# Side-chain replacements in a minibinder against a DUF3820 protein

The target, a DUF3820 family protein from Verrucomicrobiota: MTDIEREDFRNLLGEIGKMRMPFGKYGPAGVPPRGMPIYDLPPEYLSWFKQRGFPKGRLGELLAVVCEIKDVGMDMVFDPLREANGGRVTYRVKRPRERNFPDSGE

The starting design, a 69-residue minibinder: GRSREAARYALLAHAYRYAKEEGRPDRREFRRAERELERYASDPENRRLVRKFMKFSIRGLLRFLRRLR

The predicted pose of the binder on its target:
Amino acid sequence: MTDIEREDFRNLLGEIGKMRMPFGKYGPAGVPPRGMPIYDLPPEYLSWFKQRGFPKGRLGELLAVVCEIKDVGMDMVFDPLREANGGRVTYRVKRPRERNFPDSGE
Amino acid sequence: GRSREAARYALLAHAYRYAKEEGRPDRREFRRAERELERYASDPENRRLVRKFMKFSIRGLLRFLRRLR
Repeated sequence: MTDIEREDFRNLLGEIGKMRMPFGKYGPAGVPPRGMPIYDLPPEYLSWFKQRGFPKGRLGELLAVVCEIKDVGMDMVFDPLREANGGRVTYRVKRPRERNFPDSGE
Repeated sequence: GRSREAARYALLAHAYRYAKEEGRPDRREFRRAERELERYASDPENRRLVRKFMKFSIRGLLRFLRRLR
């Protein structure tokens, strides 16, 4: 990846990182006080916009980008944005995968 | 078609390269992406098409993919 390509991608991610959903289920009323960061929107919610059309303007452009990046399986490119914002909004509990053992007693 | 498929793999390759240069090697998705890219590019024609789409700017590639929904 050239320095120009890397900078362009970083700038695109920077715009995504500043955008929160301004309306609907994941807007300020549903996710107070400022709405859900668009990089954390559920894939099925983005798929709904893809089927019906994204909003006009920059919001719709960035939603479409987020949707395509998630669709190719590369959601982790948003992780630096999540780390800067205190982690994934929907993250609640880490559950290590422990072996199921007879000695657990439960 | 084949062109849309190759364009999607080019997007995957861009995102993979970016993630690799940002030092994120331990994610399951990162390793999966690497395997998928290697498998797809093992075919010379697929490799040629992906390289063609890798010459698009990232924004141009994304615009192309939106058009071919």

The site was largely helical, with a nonpolar surface formed by target F9, L13, V65, V72, M74 and M76, and charged groups including target R6, R10, E15 and E68. The binder met it mainly through helix 1, with helices 2 and 4 also taking part.

All structures and binding outcomes described here were computed, not measured. Each variant was made from the running best and compared with it, and replacement positions always refer to the binder.

## 1. Position 22

The first replacement was E to D at position 22, where the helix 1 glutamate formed a salt bridge with target R10. Predicted affinity fell sharply, and the variant could not be placed reliably on the target. Aspartate keeps the charge but is one carbon shorter, so reach may have mattered in this starting interface.

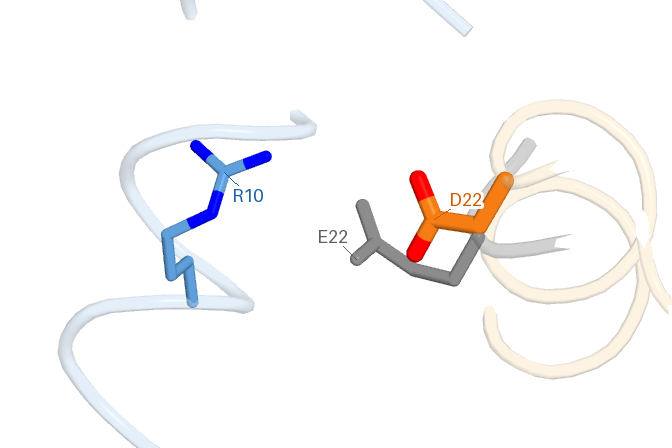
E to D at position 22 near target R10, overlaid on the earlier pose, with the old side chain gray, the new one orange and target residues blue. Each close-up shows one of several predicted models, with close polar atoms joined by dashes; the description keeps to bonds found in a majority of the models.

## 2. Position 8

Binder R8, in helix 1, formed a salt bridge with target E68, hydrogen-bonded to the backbone of D71 and rested against V72. With R to A at position 8, the variant scored far below the running best. No dependable binding arrangement emerged, probably because a methyl group can supply neither arginine's reach nor its polar bonds.

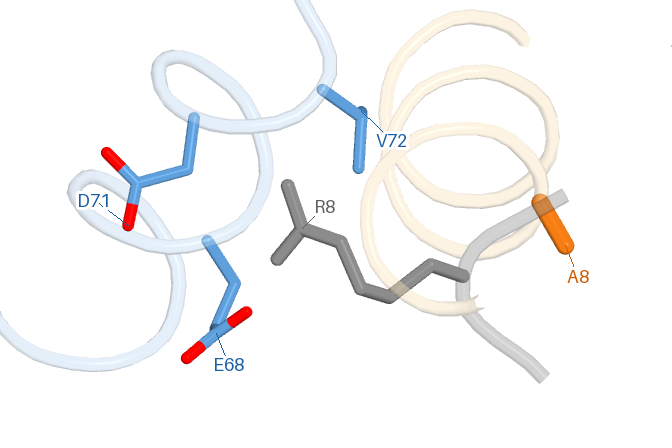
R to A at position 8, overlaid on the earlier pose, with target E68, D71 and V72.

## 3. Position 18

Y to I at position 18 replaced a helix 1 ring that lay against target F9, R10 and L13. The result was a much poorer predicted binder, with no well-defined position on the target. Although hydrophobic, branched isoleucine may have been unable to cover the same surface as a broad ring.

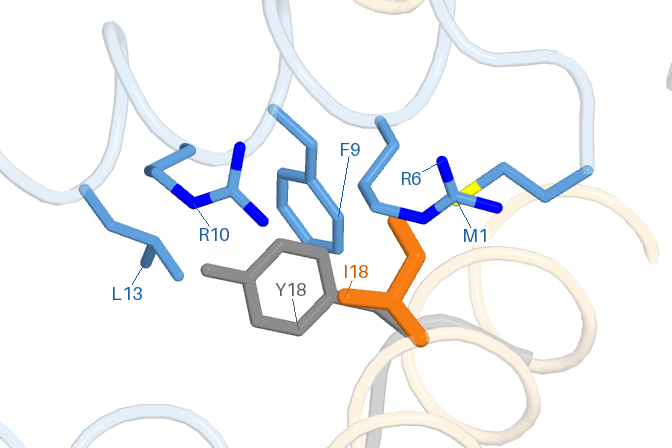
Y to I at position 18, overlaid on the earlier pose, with target M1, R6, F9, R10 and L13.

## 4. Positions 4 and 32

This variant combined R to Y at position 4 with R to V at position 32. In helix 1, R4 had no consistent partner, while R32 in helix 2 grazed target V72 and G73. It scored below the running best. The tyrosine only brushed target K50 and E68, and the valine made no lasting contact. Such faint contacts did not explain the loss or show which replacement caused it.

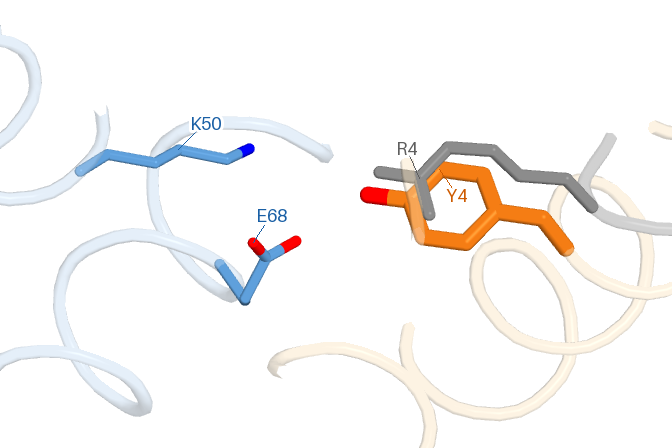
R to Y at position 4, with target K50 and E68.

## 5. Positions 11 and 29

L to I at position 11 came with E to N at position 29. The helix 1 leucine touched target E68 and V72, and the helix 2 glutamate lay against target M76. Predicted affinity fell steeply, leaving the binder's placement uncertain. Branching nearer the backbone at 11 or shortening at 29 could each have disturbed the fit.

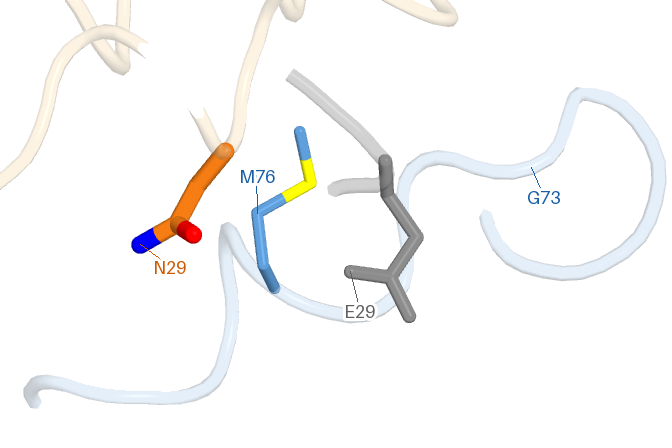
E to N at position 29, overlaid on the earlier pose, with target G73 and M76.

## 6. Position 14

H to F at position 14 altered a helix 1 residue that lightly touched target M1, E5 and F9. The variant was a better predicted binder and became the running best. Phenylalanine itself only skimmed target M1 and E5, while binder R59 gained contact with target D8. A less polar side chain may have suited this spot, though the direct contacts offered little explanation.

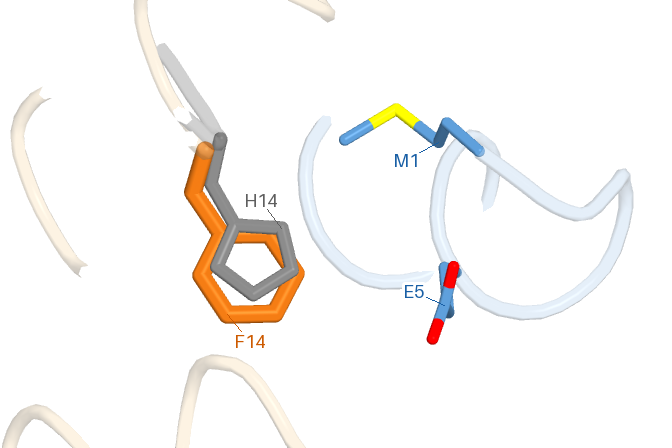
H to F at position 14, with target M1 and E5.

## 7. Position 15

Next came A to Y at position 15, where the small helix 1 side chain met target M74. This variant scored far below the running best and gave no trustworthy model of the complex. A long, rigid ring with a polar tip was perhaps more than this nonpolar space could accommodate.

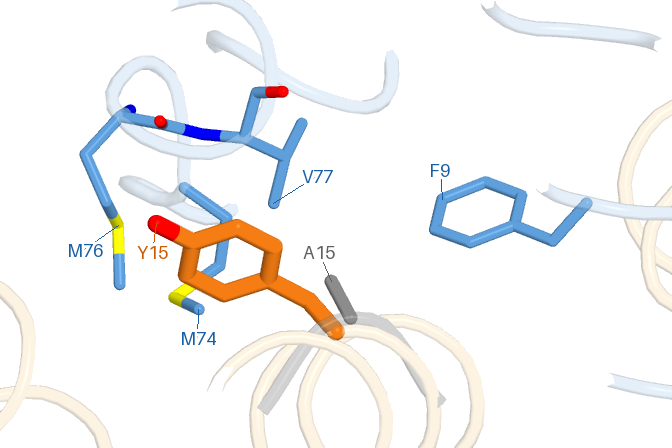
A to Y at position 15, overlaid on the earlier pose, with target F9, M74, M76 and V77.

## 8. Position 8

R to K at position 8 replaced the arginine that engaged target E68, D71 and V72 and sat near the like-charged K50. Predicted affinity fell a long way. Lysine merely grazed target V72 and the binder shifted, separating binder F30 from target M76 and binder R59 from target D8 and L12. Positive charge alone seemed insufficient: arginine's flat guanidinium group can donate hydrogen bonds over a wider span than lysine's amine.

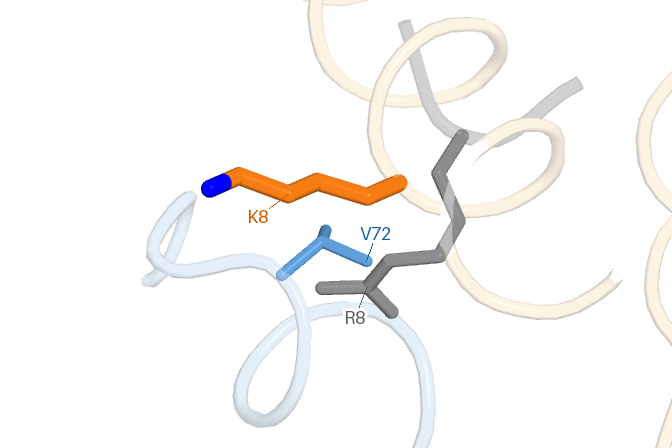
R to K at position 8 beside target V72, with the old binder overlaid on the new pose.

## 9. Position 24

In the loop after helix 1, binder R24 leaned on target P80. R to L at position 24 scored above the running best and was carried forward. Leucine kept that contact and added target M76, plausibly because a compact hydrocarbon suited these nonpolar partners. Binder R8 also no longer sat close to the positive charge of target K50.

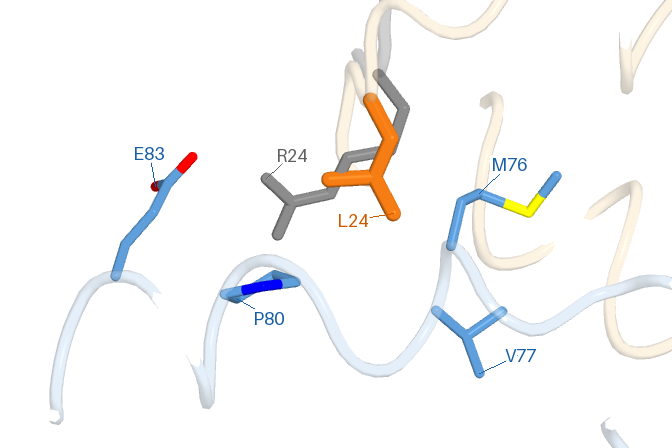
R to L at position 24, with target M76, V77, P80 and E83.

## 10. Positions 8 and 22

R to Y at position 8 was paired with E to N at position 22. The arginine contacted target V72 and the backbone of D71, and the glutamate formed salt bridges with target R6 and R10. The pair made a far poorer predicted binder, with no reliable docked arrangement. Both replacements removed a charge that complemented the nearby target surface, so either or both could have been responsible.

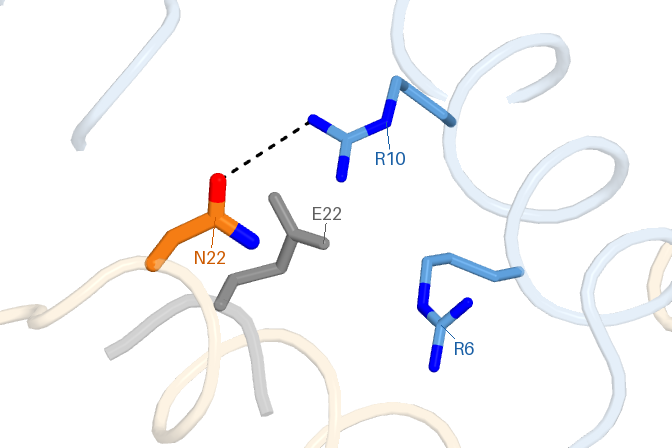
E to N at position 22, with target R6 and R10.

## 11. Position 15

A to L at position 15 enlarged the side chain facing target M74. Predicted affinity rose, and this became the running best. Leucine reached target F9 and I69 as well as M74, and binder F14 settled against target F9. The gain came despite lost contacts between binder Y18 and target R10 and between binder R59 and target E15. There was apparently room here for a moderately sized, flexible hydrocarbon, though not for tyrosine.

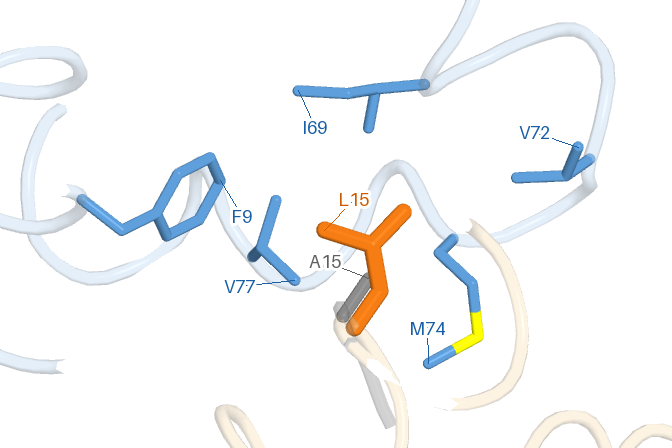
A to L at position 15, with target F9, I69, V72, M74 and V77.

## 12. Position 18

By now binder Y18 covered target M1, R6, F9 and L13. Y to D at position 18 gave a poorer predicted binder. Aspartate retained target F9 and formed a salt bridge with R10, but gave up the ring's other partners, and helix 2 lost contacts with target V72 and M74. The new charge pair probably could not repay the loss of broad aromatic coverage.

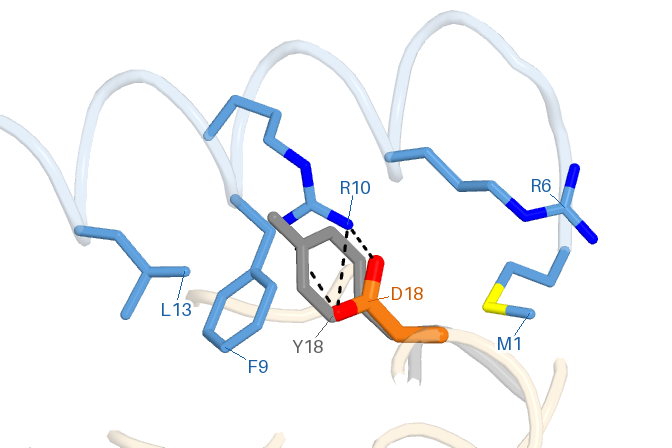
Y to D at position 18, with target M1, R6, F9, R10 and L13.

## 13. Position 65

L to K at position 65 changed a helix 4 residue lying against target E68. The variant scored below the running best. Lysine kept the contact and added a salt bridge to E68, but binder F30 parted from target M74, and binder R66 from target E61. Pairing charges means stripping some of their water, so the bridge may have been worth too little to offset these losses.

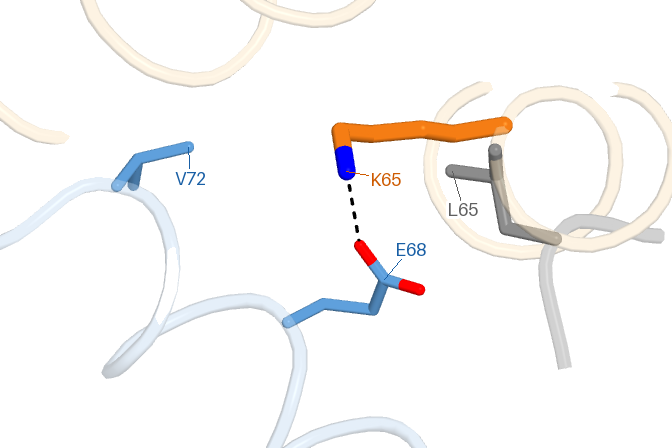
L to K at position 65, with target E68 and V72.

## 14. Positions 11 and 30

Here L to Y at position 11 accompanied F to W at position 30. The leucine sat against target E68 and V72, and the helix 2 phenylalanine against target M74 and M76. Predicted affinity fell markedly. Tyrosine added target I69, whereas tryptophan kept M76 but lost M74. Either larger ring might have strained the fit, but the contacts did not account for so large a fall.

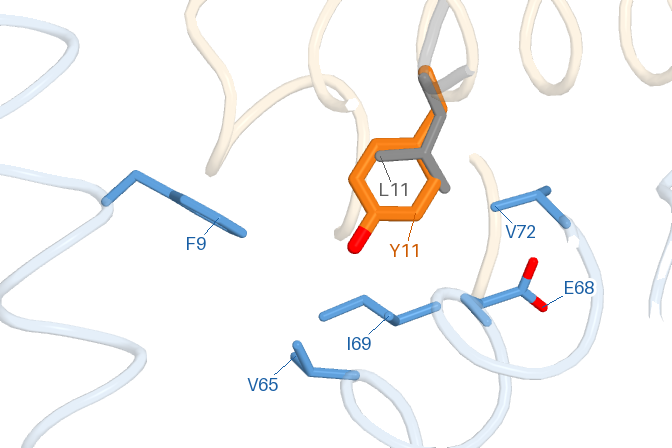
L to Y at position 11, with target F9, V65, E68, I69 and V72.

## 15. Positions 14 and 22

This variant joined F to L at position 14 with E to D at position 22. The phenylalanine touched target M1 and F9, and the glutamate paired with target R6 and R10. Predicted affinity was essentially unchanged, and the running best was retained. Leucine only brushed target M1, aspartate kept just the R10 bridge, and helix 4 gained contacts with target M1, D8 and E68. The same aspartate had been very costly in variant 1, so the intervening replacements or the accompanying leucine may have made its shorter reach tolerable.

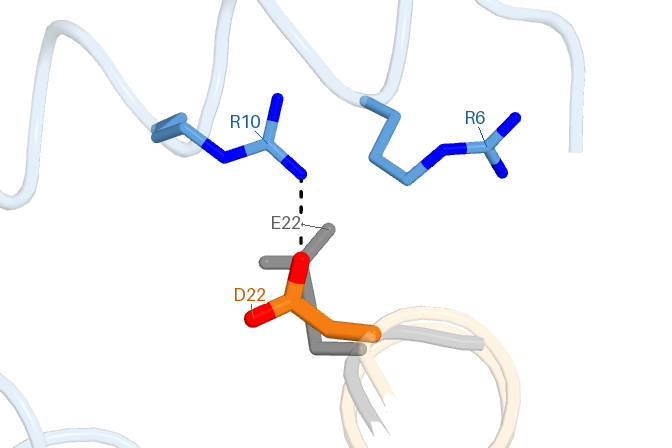
E to D at position 22, with target R6 and R10.

## 16. Positions 4 and 65

R to I at position 4 was combined with L to D at position 65. The arginine now formed a salt bridge with target E68 and lay near target K50, while the leucine also touched E68. The combination scored below the running best. Isoleucine found no stable partner, aspartate put a negative charge beside target E68, and binder E22 lost its bridge to target R6. Trading attraction for repulsion around E68 was a likely cause, although the two effects could not be separated.

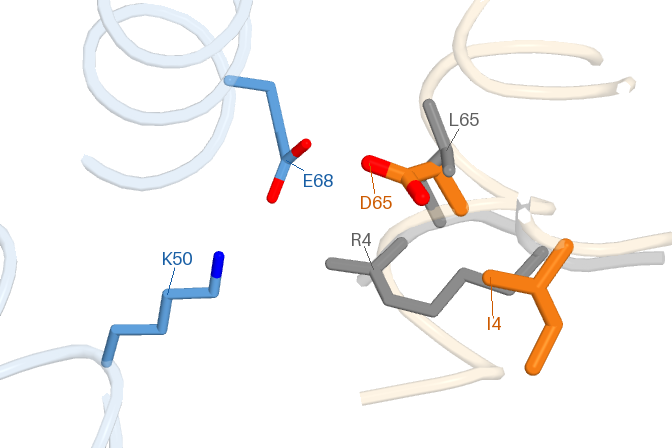
L to D at position 65 and R to I at position 4, with target K50 and E68.

## 17. Positions 25 and 62

P to M at position 25 came with L to F at position 62. The loop proline had no regular target contact, and the helix 4 leucine touched target V65. Predicted affinity rose, and both replacements were kept. The binder shifted, with methionine meeting target M76 and phenylalanine spanning target F9, L12, V65, E68 and I69. Binder L24 exchanged target M76 for V77, and binder R59 regained its bridge to target E15. Fuller nonpolar coverage probably helped, but neither replacement was tested alone.

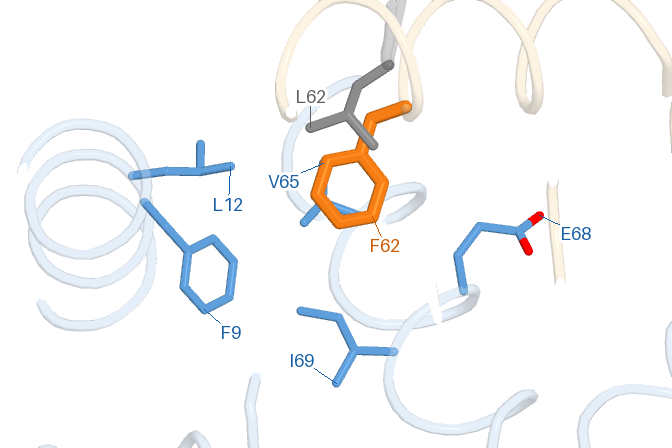
L to F at position 62, with target F9, L12, V65, E68 and I69.

## The resulting design

Variant 17 was the best overall: GRSREAARYALLAFLYRYAKEEGLMDRREFRRAERELERYASDPENRRLVRKFMKFSIRGLFRFLRRLR

It carried F14, L15, L24, M25 and F62 and was a far better predicted binder than the start, with a confidently modelled interface.

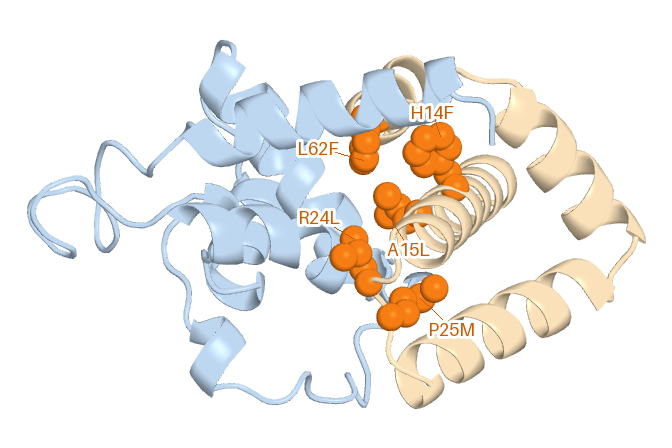
The final complex, with the target pale blue, the binder pale orange and side chains that differ from the start as orange spheres.

## What the predictions favored

The predictions favored fitted hydrophobic side chains over the target's nonpolar surface. Leucine at binder position 15 joined target F9, I69 and M74, leucine at 24 lay against target V77 and P80, and phenylalanine was preferred to histidine at 14. Binder M25 and F62 were favored as a pair, covering target M76 and the patch around F9 and V65.

Several original residues also appeared to carry the interface. Position 8 needed arginine, facing target E68 and D71, and position 18 did best with tyrosine's broad ring over target F9 and L13. Position 22 suited an acid facing target R6 and R10, with glutamate the safer choice. Leucine remained preferable at 65, and probably at 11, which was only ever changed alongside another position.

The predictions argued against lysine or alanine at 8, tyrosine at 15, isoleucine or aspartate at 18, and a charged residue at 65. In particular, they did not favor giving up a fitted ring or hydrocarbon to gain a salt bridge.